Mutations in a minibinder designed against the aldolase KdgA

The target was the bacterial KHG/KDPG aldolase KdgA.

Target sequence: MKKEQVISRIREVGLVAVVRAENEDKALRITEACLEGGVAAIEITFTVPGAHKVIEKLASRFSEDQIILGAGTVLDPETARIAILSGAQYVVSPSLNLETVKLCNRYRVACMPGAMTIREVVECLEAGADIIKVFPGELFGPKIIKAIKGPIPQAELMPTGGVSVDNAAEWIKAGAVALGAGSSLTAGAKTGDYAKITETAKLFLEKIREARGQ

Starting binder sequence: GNSPSSFLDEEEAEEFLEFFQWRIREAKKKGNEEDREMYKKYMKKMLEMMLDRGFFEDEEEMEAEMEELLSQ

The predicted pose of the binder on its target:
């Protein structure tokens, strides 16, 4: 799938599931539950033991029509290269690393570095980042999206951290192009309740559609 | 303490504190005092949100945690 199609599909879905897990099996089960709920955009964090193997398994198990597969917590270009080789179609970082963005651009893979300030957003744009992760979102709340887009209307922002079903509409109405959701989506895994993950995924997408439909 | 429109998971909050520790240490190594002070402010803001949500018994416990995090 070409980079531009990956980005377009992420915007269309409106939600990226951030998958953290203690082992490979749980990462796969969380991912399957999210996919069942319609959240096709998946970010496997490199804090998952064997994350590259999880990415490889997902890339072989699901077609590009079923999954938009990404890697998260990618801190350097070496890890980005491994993620890309494993089948990642986009790379997400908690902060800007210029060499990581250059590498992603070299291989035409979408790159989504994190930013917390106007200066960092500008630096991400100058580096050629595709979507800018606003992280951690709970420090700022939805108003940060409008505050950034006022002086920088060309910035495409994806808040992550503190995003939930209850506030998803506020984030979307503030101008976010997509949302990143972690534990508010995946918490059911802690108690083995993967059906809850699927239910929450459906609810997230309902809230996003409703916010966009007006 | 609980805002109806906000979400704070304890594991996520702890991850963010570790992220801020890392950013503070990197800024210190580079001699970037402006960034170091900025990330300390964000760490403190995160800890204050945790206090409001009952993760600490009082402000003194929160401040002790901040001092411990900054000592590393």
């Amino acid at each position: 799938m070409k980079k531009e199609q990956v980005i377009s599909r992420i915007r269309e879905v409106g939600l990226v599931a951030v998958v953290r897990a203690e082992n490979e099996d749980k990462a796969l089960r969380i991912t399957e539950a999210c996919l069942e709920g319609g959240v096709a955009a998946i970010e496997i964090t490199f804090t998952v033991p064997g994350a590259h193997k999880v990415i490889e398994k997902l890339a072989s198990r699901f077609s590009e029509d079923q999954i938009i597969l990404g890697a998260g917590t990618v801190l350097d270009p070496e890890t980005a290269r491994i993620a890309i080789l494993s089948g990642a179609q986009y790379v997400v970082s908690p902060s800007l690393n210029l060499e990581t963005v250059k590498l992603c651009n070299r291989y035409r893979v979408a790159c989504m570095p994190g930013a917390m300030t106007i200066r960092e957003v500008v630096e991400c744009l100058e580096a050629g980042a595709d979507i800018i992760k606003v992280f951690p979102g709970e420090l700022f709340g939805p108003k940060i999206i409008k505050a950034i887009k006022g002086p920088i209307p060309q910035a495409e922002l994806m808040p992550t951290g503190g995003v939930s079903v209850d506030n998803a509409a506020e984030w979307i109405k503030a101008g976010a192009v997509a949302l990143g959701a972690g534990s508010s989506l995946t918490a059911g895994a802690k108690t083995g309740d993967y059906a809850k993950i699927t239910e929450t995924a459906k609810l997230f997408l309902e809230k996003i559609r409703e916010a966009r439909g007006q | 303490g609980n805002s109806p429109s906000s979400f704070l998971d304890e594991e996520e909050a702890e991850e963010f504190l570790e992220f801020f520790q890392w950013r503070i240490r990197e800024a210190k190594k580079k001699g970037n005092e402006e960034d170091r002070e900025m990330y300390k402010k964000y760490m403190k803001k995160m800890l204050e949100m945790m206090l409001d949500r009952g993760f600490f018994e009082d402000e003194e416990e929160m401040e002790a945690e901040m001092e411990e995090l900054l000592s590393q």

All structures and outcomes described here were computed, and none came from a measurement.

1. The first round introduced M49I in helix 2 of the binder, where the methionine lay against target E138 and L139. The variant ranked level with the starting design and was not kept. I49 only grazed E138, and binder K45 lost its hydrogen bond to the L139 backbone, suggesting that these contacts were dispensable.

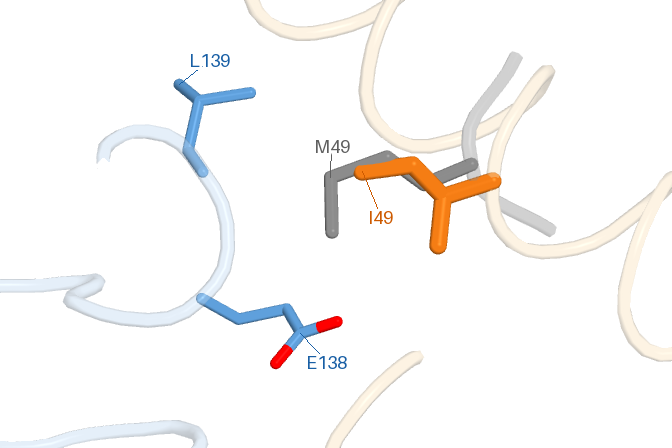
M49I beside target E138 and L139, with the old side chain in gray, the new one in orange and target residues in blue. These views use one predicted model apiece and draw its polar contacts as dashes; the text counts only contacts that most of the models share.

2. E11S replaced a helix 1 glutamate that formed a salt bridge with target K190. The ranking hardly moved, and the starting design was retained. S11 had no stable partner, while small shifts elsewhere included a new hydrogen bond from the binder's F7 backbone to target S183. Either the salt bridge contributed little or these shifts offset its loss.

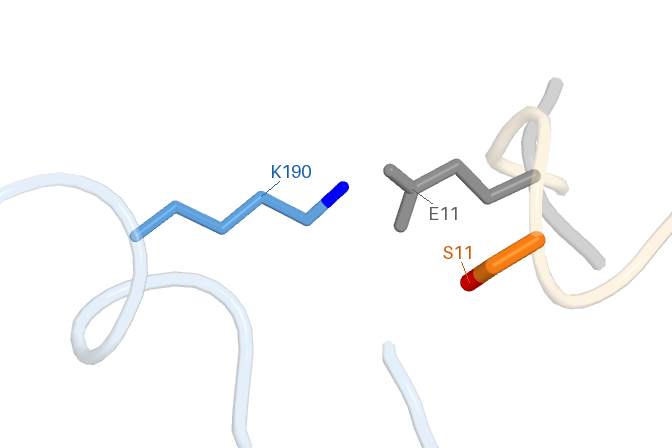
E11S shown with target K190.

3. Y42W and M46R altered adjacent turns of helix 2. Y42 had contacted target M116, L139 and F140, and M46 had contacted E138 and L139. The pair ranked lower than the starting design and was dropped. The binder could not be placed reliably, leaving its contacts unknown. Extra bulk or a charge may have suited this largely nonpolar patch poorly.

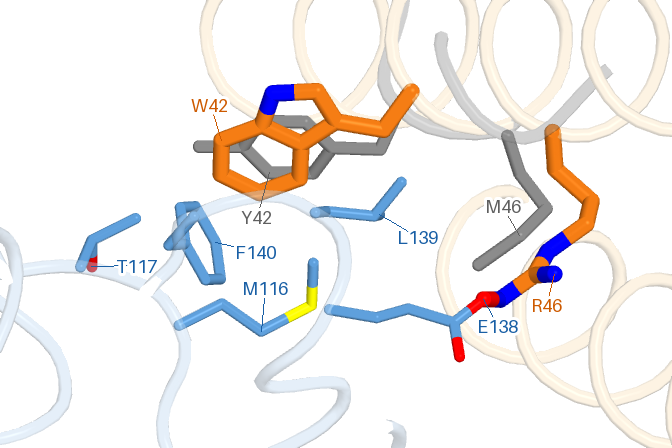
Y42W and M46R with target M116, T117, E138, L139 and F140.

4. This round combined L8Q, E11K, R23E and Y42E. Binder L8 had brushed target E138, E11 and R23 had formed salt bridges with target K190 and E120, and Y42 had covered the nonpolar patch. The variant ranked far lower and was discarded. No dependable binding geometry emerged. Burying a carboxylate at position 42 was a plausible cost, although both charge reversals could also have caused repulsion.

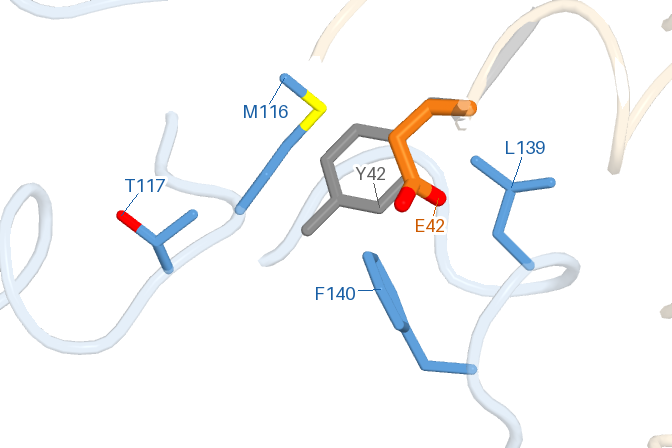
Y42E, overlaid on the earlier design's pose, with target M116, T117, L139 and F140.

5. F19Y, R23E, Y39H and M46F were made together. On the target, F19 had touched P94 and F135, R23 had paired with E120, Y39 had contacted M116 and E120, and M46 had met E138 and L139. The result ranked about the same as the starting design, which stayed in place. Y19 added a hydrogen bond to target T73, H39 preserved the tyrosine's contacts, and F46 moved onto P136. E23 sat near the like-charged E120, but gains such as a salt bridge from binder K30 to target E123 may have compensated.

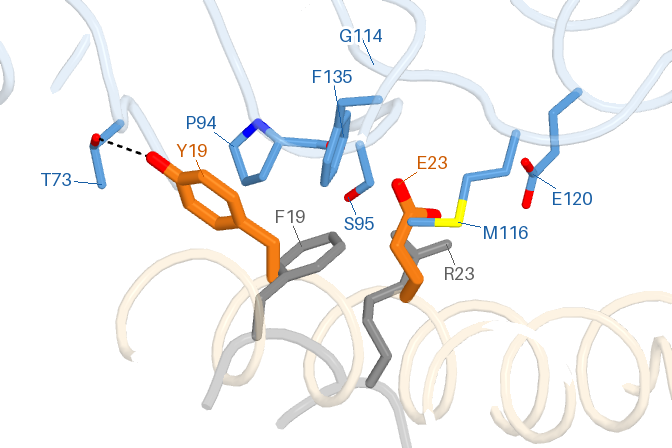
R23E and F19Y among target residues including T73, P94, M116, E120 and F135.

6. The next set was E11W, E12Q, F19Y and Y42E. Binder E11 and E12 had formed salt bridges with target K190 and R20, E12 had also bonded to the S183 backbone, and both aromatic residues had rested on nonpolar surface. It ranked far lower and was rejected. The modelled complex was too uncertain to assign contacts. Y42E, shared with round 4, was a likely contributor but was not tested alone.

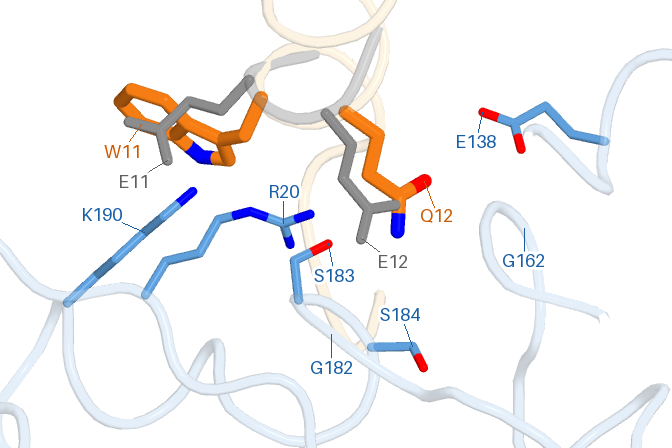
E12Q and E11W, overlaid on the earlier design's pose, near target R20, E138, S183 and K190.

7. F7W changed a residue of the binder's N-terminal loop that lay against target G162, S164 and S184, while E11Y replaced a partner of K190. With the ranking essentially unchanged, neither was adopted. W7 contacted target S184 and A187, and Y11 barely reached R20. As in round 2, the salt bridge from position 11 appeared expendable.

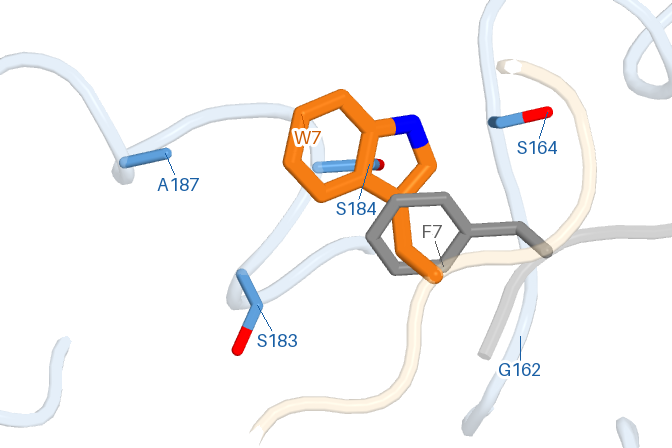
F7W with target G162, S164, S183, S184 and A187.

8. E15L replaced a helix 1 glutamate paired with target R20, and Y42F removed the hydroxyl from the ring facing target M116, L139 and F140. This variant ranked higher and became the best design so far. L15 packed against R20, and F42 added target T117 to the existing contacts, although binder D9 and E12 lost their salt bridges. Nonpolar side chains are cheaper to strip of water, which may explain the gain, but the two mutations could not be credited separately.

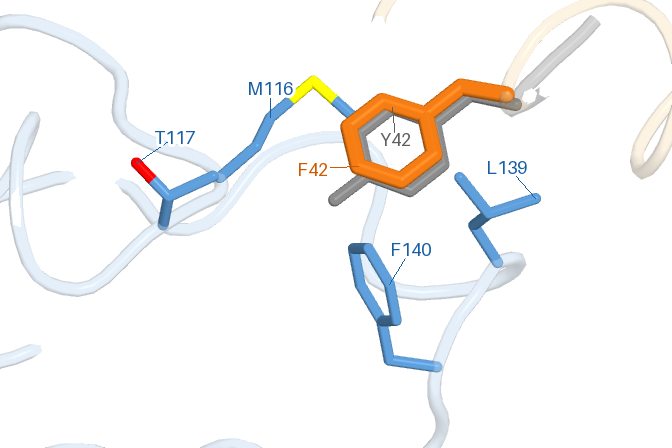
Y42F with target M116, T117, L139 and F140.

9. R53Y replaced a helix 2 arginine that formed a salt bridge with target E138. It ranked lower than the best design so far, so R53 stayed. Y53 made no lasting target contact, and binder F19 and W22 lost some packing, although D9 and E12 regained contacts. A positive charge near E138 therefore seemed useful.

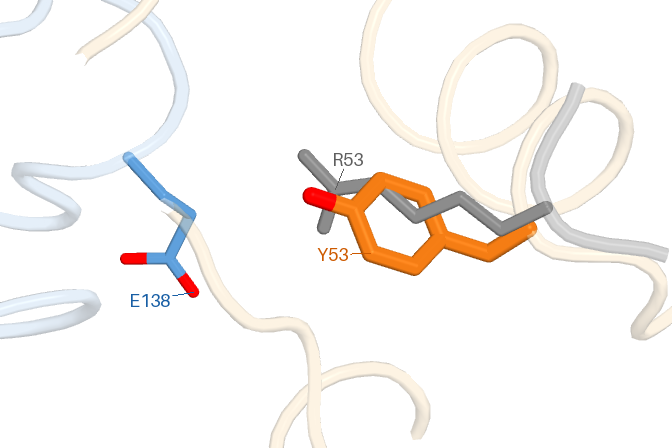
R53Y shown with target E138.

10. L8M was made in the binder's N-terminal loop, where leucine rested against target E138. The mutation ranked higher and was carried forward. M8 itself scarcely touched E138, so its own contacts did not explain the result. The benefit may have been indirect, as binder W22 and K45 gained packing on target P94 and F140, respectively, though binder F7 lost its packing on S184.

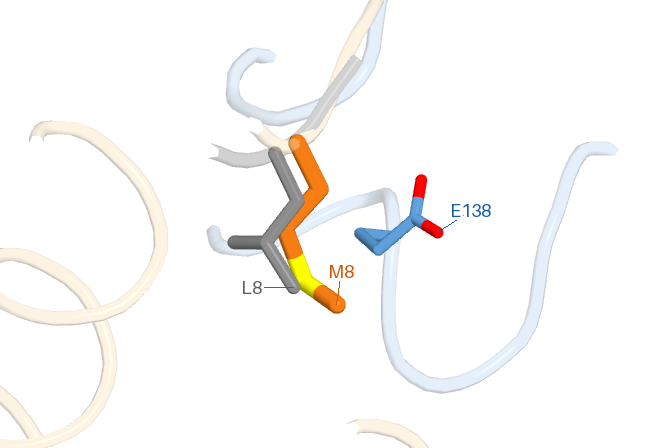
L8M shown with target E138.

11. E12D, F20L, E33K and M49I were introduced together. On the target, E12 had only skimmed G161, G162 and S183, F20 had contacted M116, P136 and L139, and M49 had met E138 and L139. Binder E33 had no stable partner. The combination ranked higher, and all four mutations were kept. D12 formed a hydrogen bond with S183, L20 retained only M116, I49 retained only L139, and K33 remained unengaged. The backbones of binder S5 and F7 gained hydrogen bonds to target S164 and G162. Better anchoring of this loop was a possible reason, though not one traceable to a single mutation.

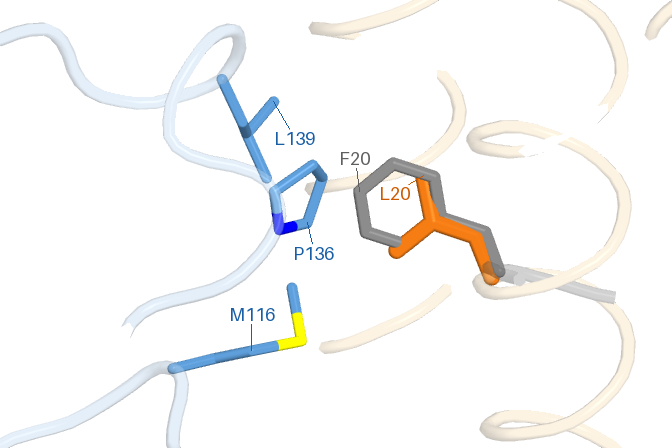
F20L with target M116, P136 and L139.

12. I24V shortened a helix 1 side chain that had no persistent contact with the target. The variant ranked alongside the best design so far and was set aside. V24 was equally uninvolved, consistent with a conservative change outside the interface mattering little.

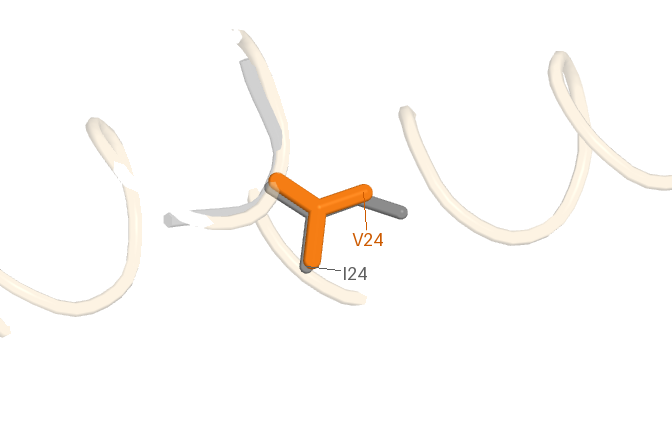
I24V, with no target residue near enough to be drawn.

13. This round tested L15Q, F19L, D35Q and I49H. Binder L15 now lay on target F135, F19 spanned P94, M116, F135 and P136, D35 paired with R119, and I49 touched L139. The set ranked far lower and was not retained. Q15 formed a hydrogen bond with target R20, but L19 kept only F135, and Q35 and H49 made only marginal contact. The backbone bond from binder F7 to target G162 also disappeared. The combined loss of nonpolar packing and a salt bridge probably outweighed the new bond.

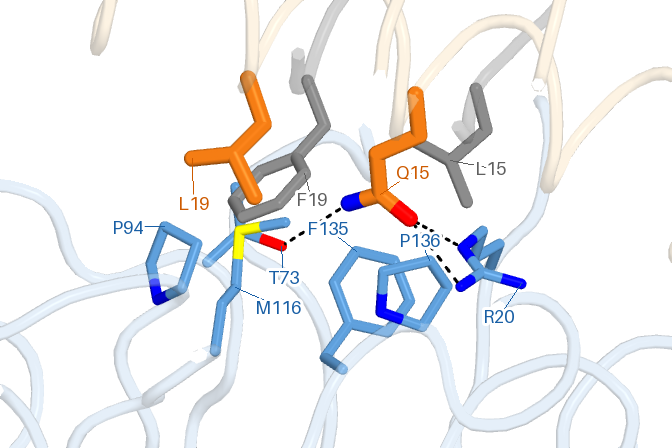
F19L and L15Q with target R20, T73, P94, M116, F135 and P136.

14. F7Q, F16Y, R23T and M46R spanned the loop and helices 1 and 2. On the target, F7 had engaged G162, S183 and S184; F16 had lain among F135, P136, E138 and G161; R23 had contacted S95, M116 and E120; and M46 had covered P136, E138 and L139. The variant ranked far lower and was dropped. Its position on the target was uncertain. M46R had also featured in round 3, hinting that arginine fitted poorly there, but the other mutations could have contributed as much.

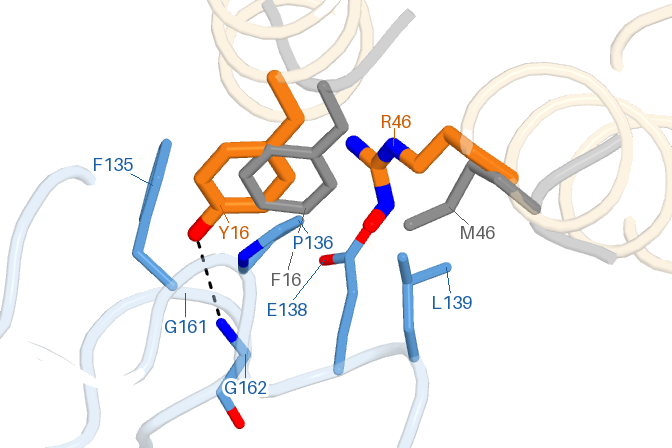
F16Y and M46R with target F135, P136, E138, L139, G161 and G162.

15. L15D, Y39H, M46W and R53K came next. Binder L15 had touched target F135, Y39 had contacted M116 and E120, M46 had covered P136, E138 and L139, and R53 had paired with E138. Ranking far lower, the variant left the best design so far unchanged. D15 formed a salt bridge with target R20 and K53 preserved the one with E138, but H39 barely reached its partners, W46 lost P136, and the loop bonds gained in round 11 vanished. As in rounds 8 and 13, the design with leucine at position 15 fared better, suggesting that packing there mattered more than a polar bond to R20.

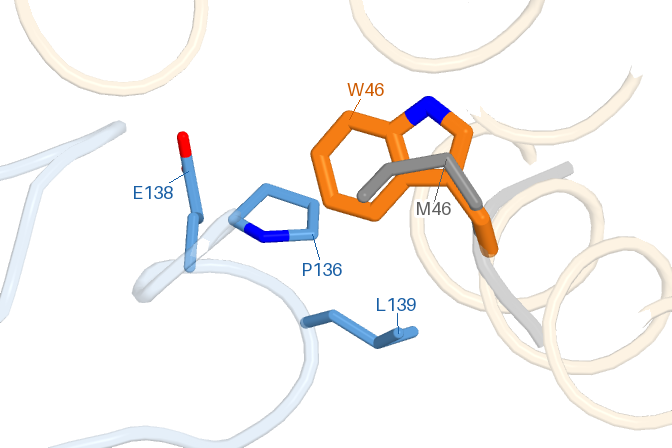
M46W with target P136, E138 and L139.

16. F7Q, E11D, F16M and R23Y replaced the loop phenylalanine beside target G162, a partner of K190, the ring against F135 and P136, and the arginine paired with E120. This combination ranked far lower and was discarded. No trustworthy placement was obtained. Like round 14, it changed binder positions 7, 16 and 23 at once, which may have removed too much support.

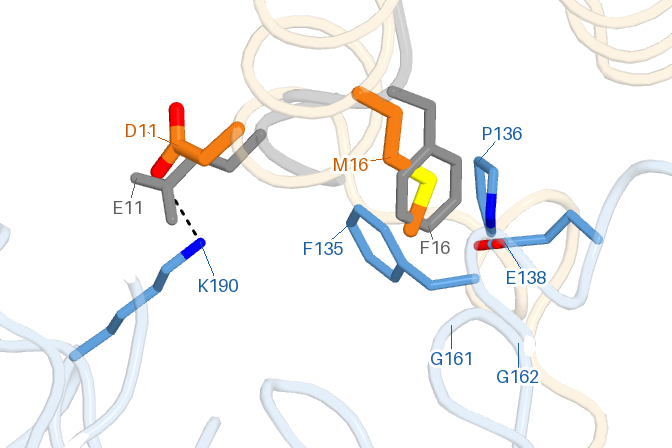
F16M and E11D with target F135, P136, E138, G161, G162 and K190.

17. S5N changed a loop residue that contacted target S164 and D166, and F16Y added a hydroxyl to the ring among target F135, P136, E138 and G161. The pair ranked about equal to the best design so far and was not adopted. N5 kept the same contacts, plausibly because its bond to S164 used the backbone. Y16 preserved the ring's packing and added a hydrogen bond to the target's G162 backbone, making F16Y unlikely to have caused the drop in round 14 by itself.

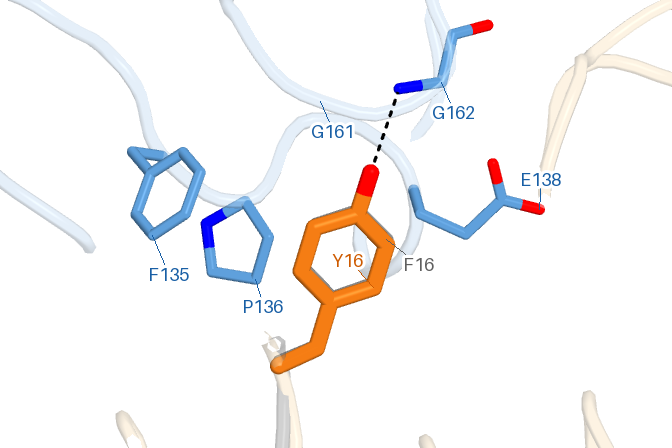
F16Y with target F135, P136, E138, G161 and G162.

The best design overall came from round 11 and carried L8M, E12D, E15L, F20L, E33K, Y42F and M49I. It ranked far higher than the starting design, and its interface was predicted with confidence.

Final binder sequence: GNSPSSFMDEEDAELFLEFLQWRIREAKKKGNKEDREMYKKFMKKMLEIMLDRGFFEDEEEMEAEMEELLSQ

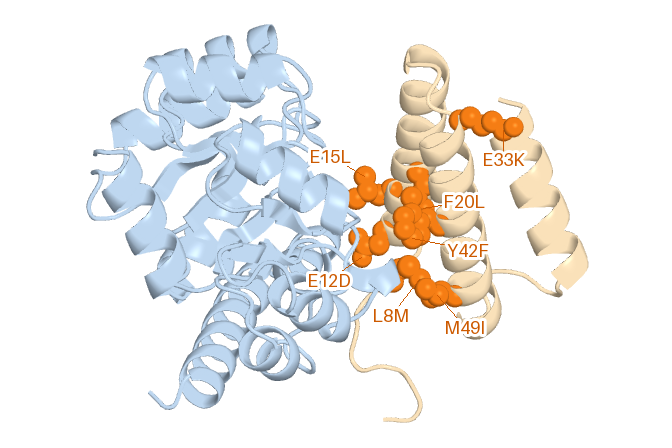
The final complex, with the target in pale blue, the binder in pale orange and side chains that differ from the start as orange spheres.

Overall, the predictions favored a nonpolar binder face over target P94, M116, F135, P136, L139 and F140. It was formed by aromatic rings at binder positions 16, 19 and 42, supported by L15, L20, W22, Y39, M46 and I49. Tyrosine appeared acceptable at 16 and 19, while leucine at 15 and phenylalanine at 42 were favored as a pair. Around this face, the best models placed binder R53 against target E138, R23 against E120, D35 against R119 and D12 against S183. They also had methionine at position 8 and backbone hydrogen bonds from binder S5 and F7 to target S164 and G162. Single mutations supported keeping the positive charge at 53, whereas the charge at 11 seemed optional.

The predictions disfavored variants with glutamate at 42, arginine at 46, a polar residue at 15, or no aromatic ring at 7, 16 or 19. Those changes were all made in combination with others, so their individual costs remained inferences.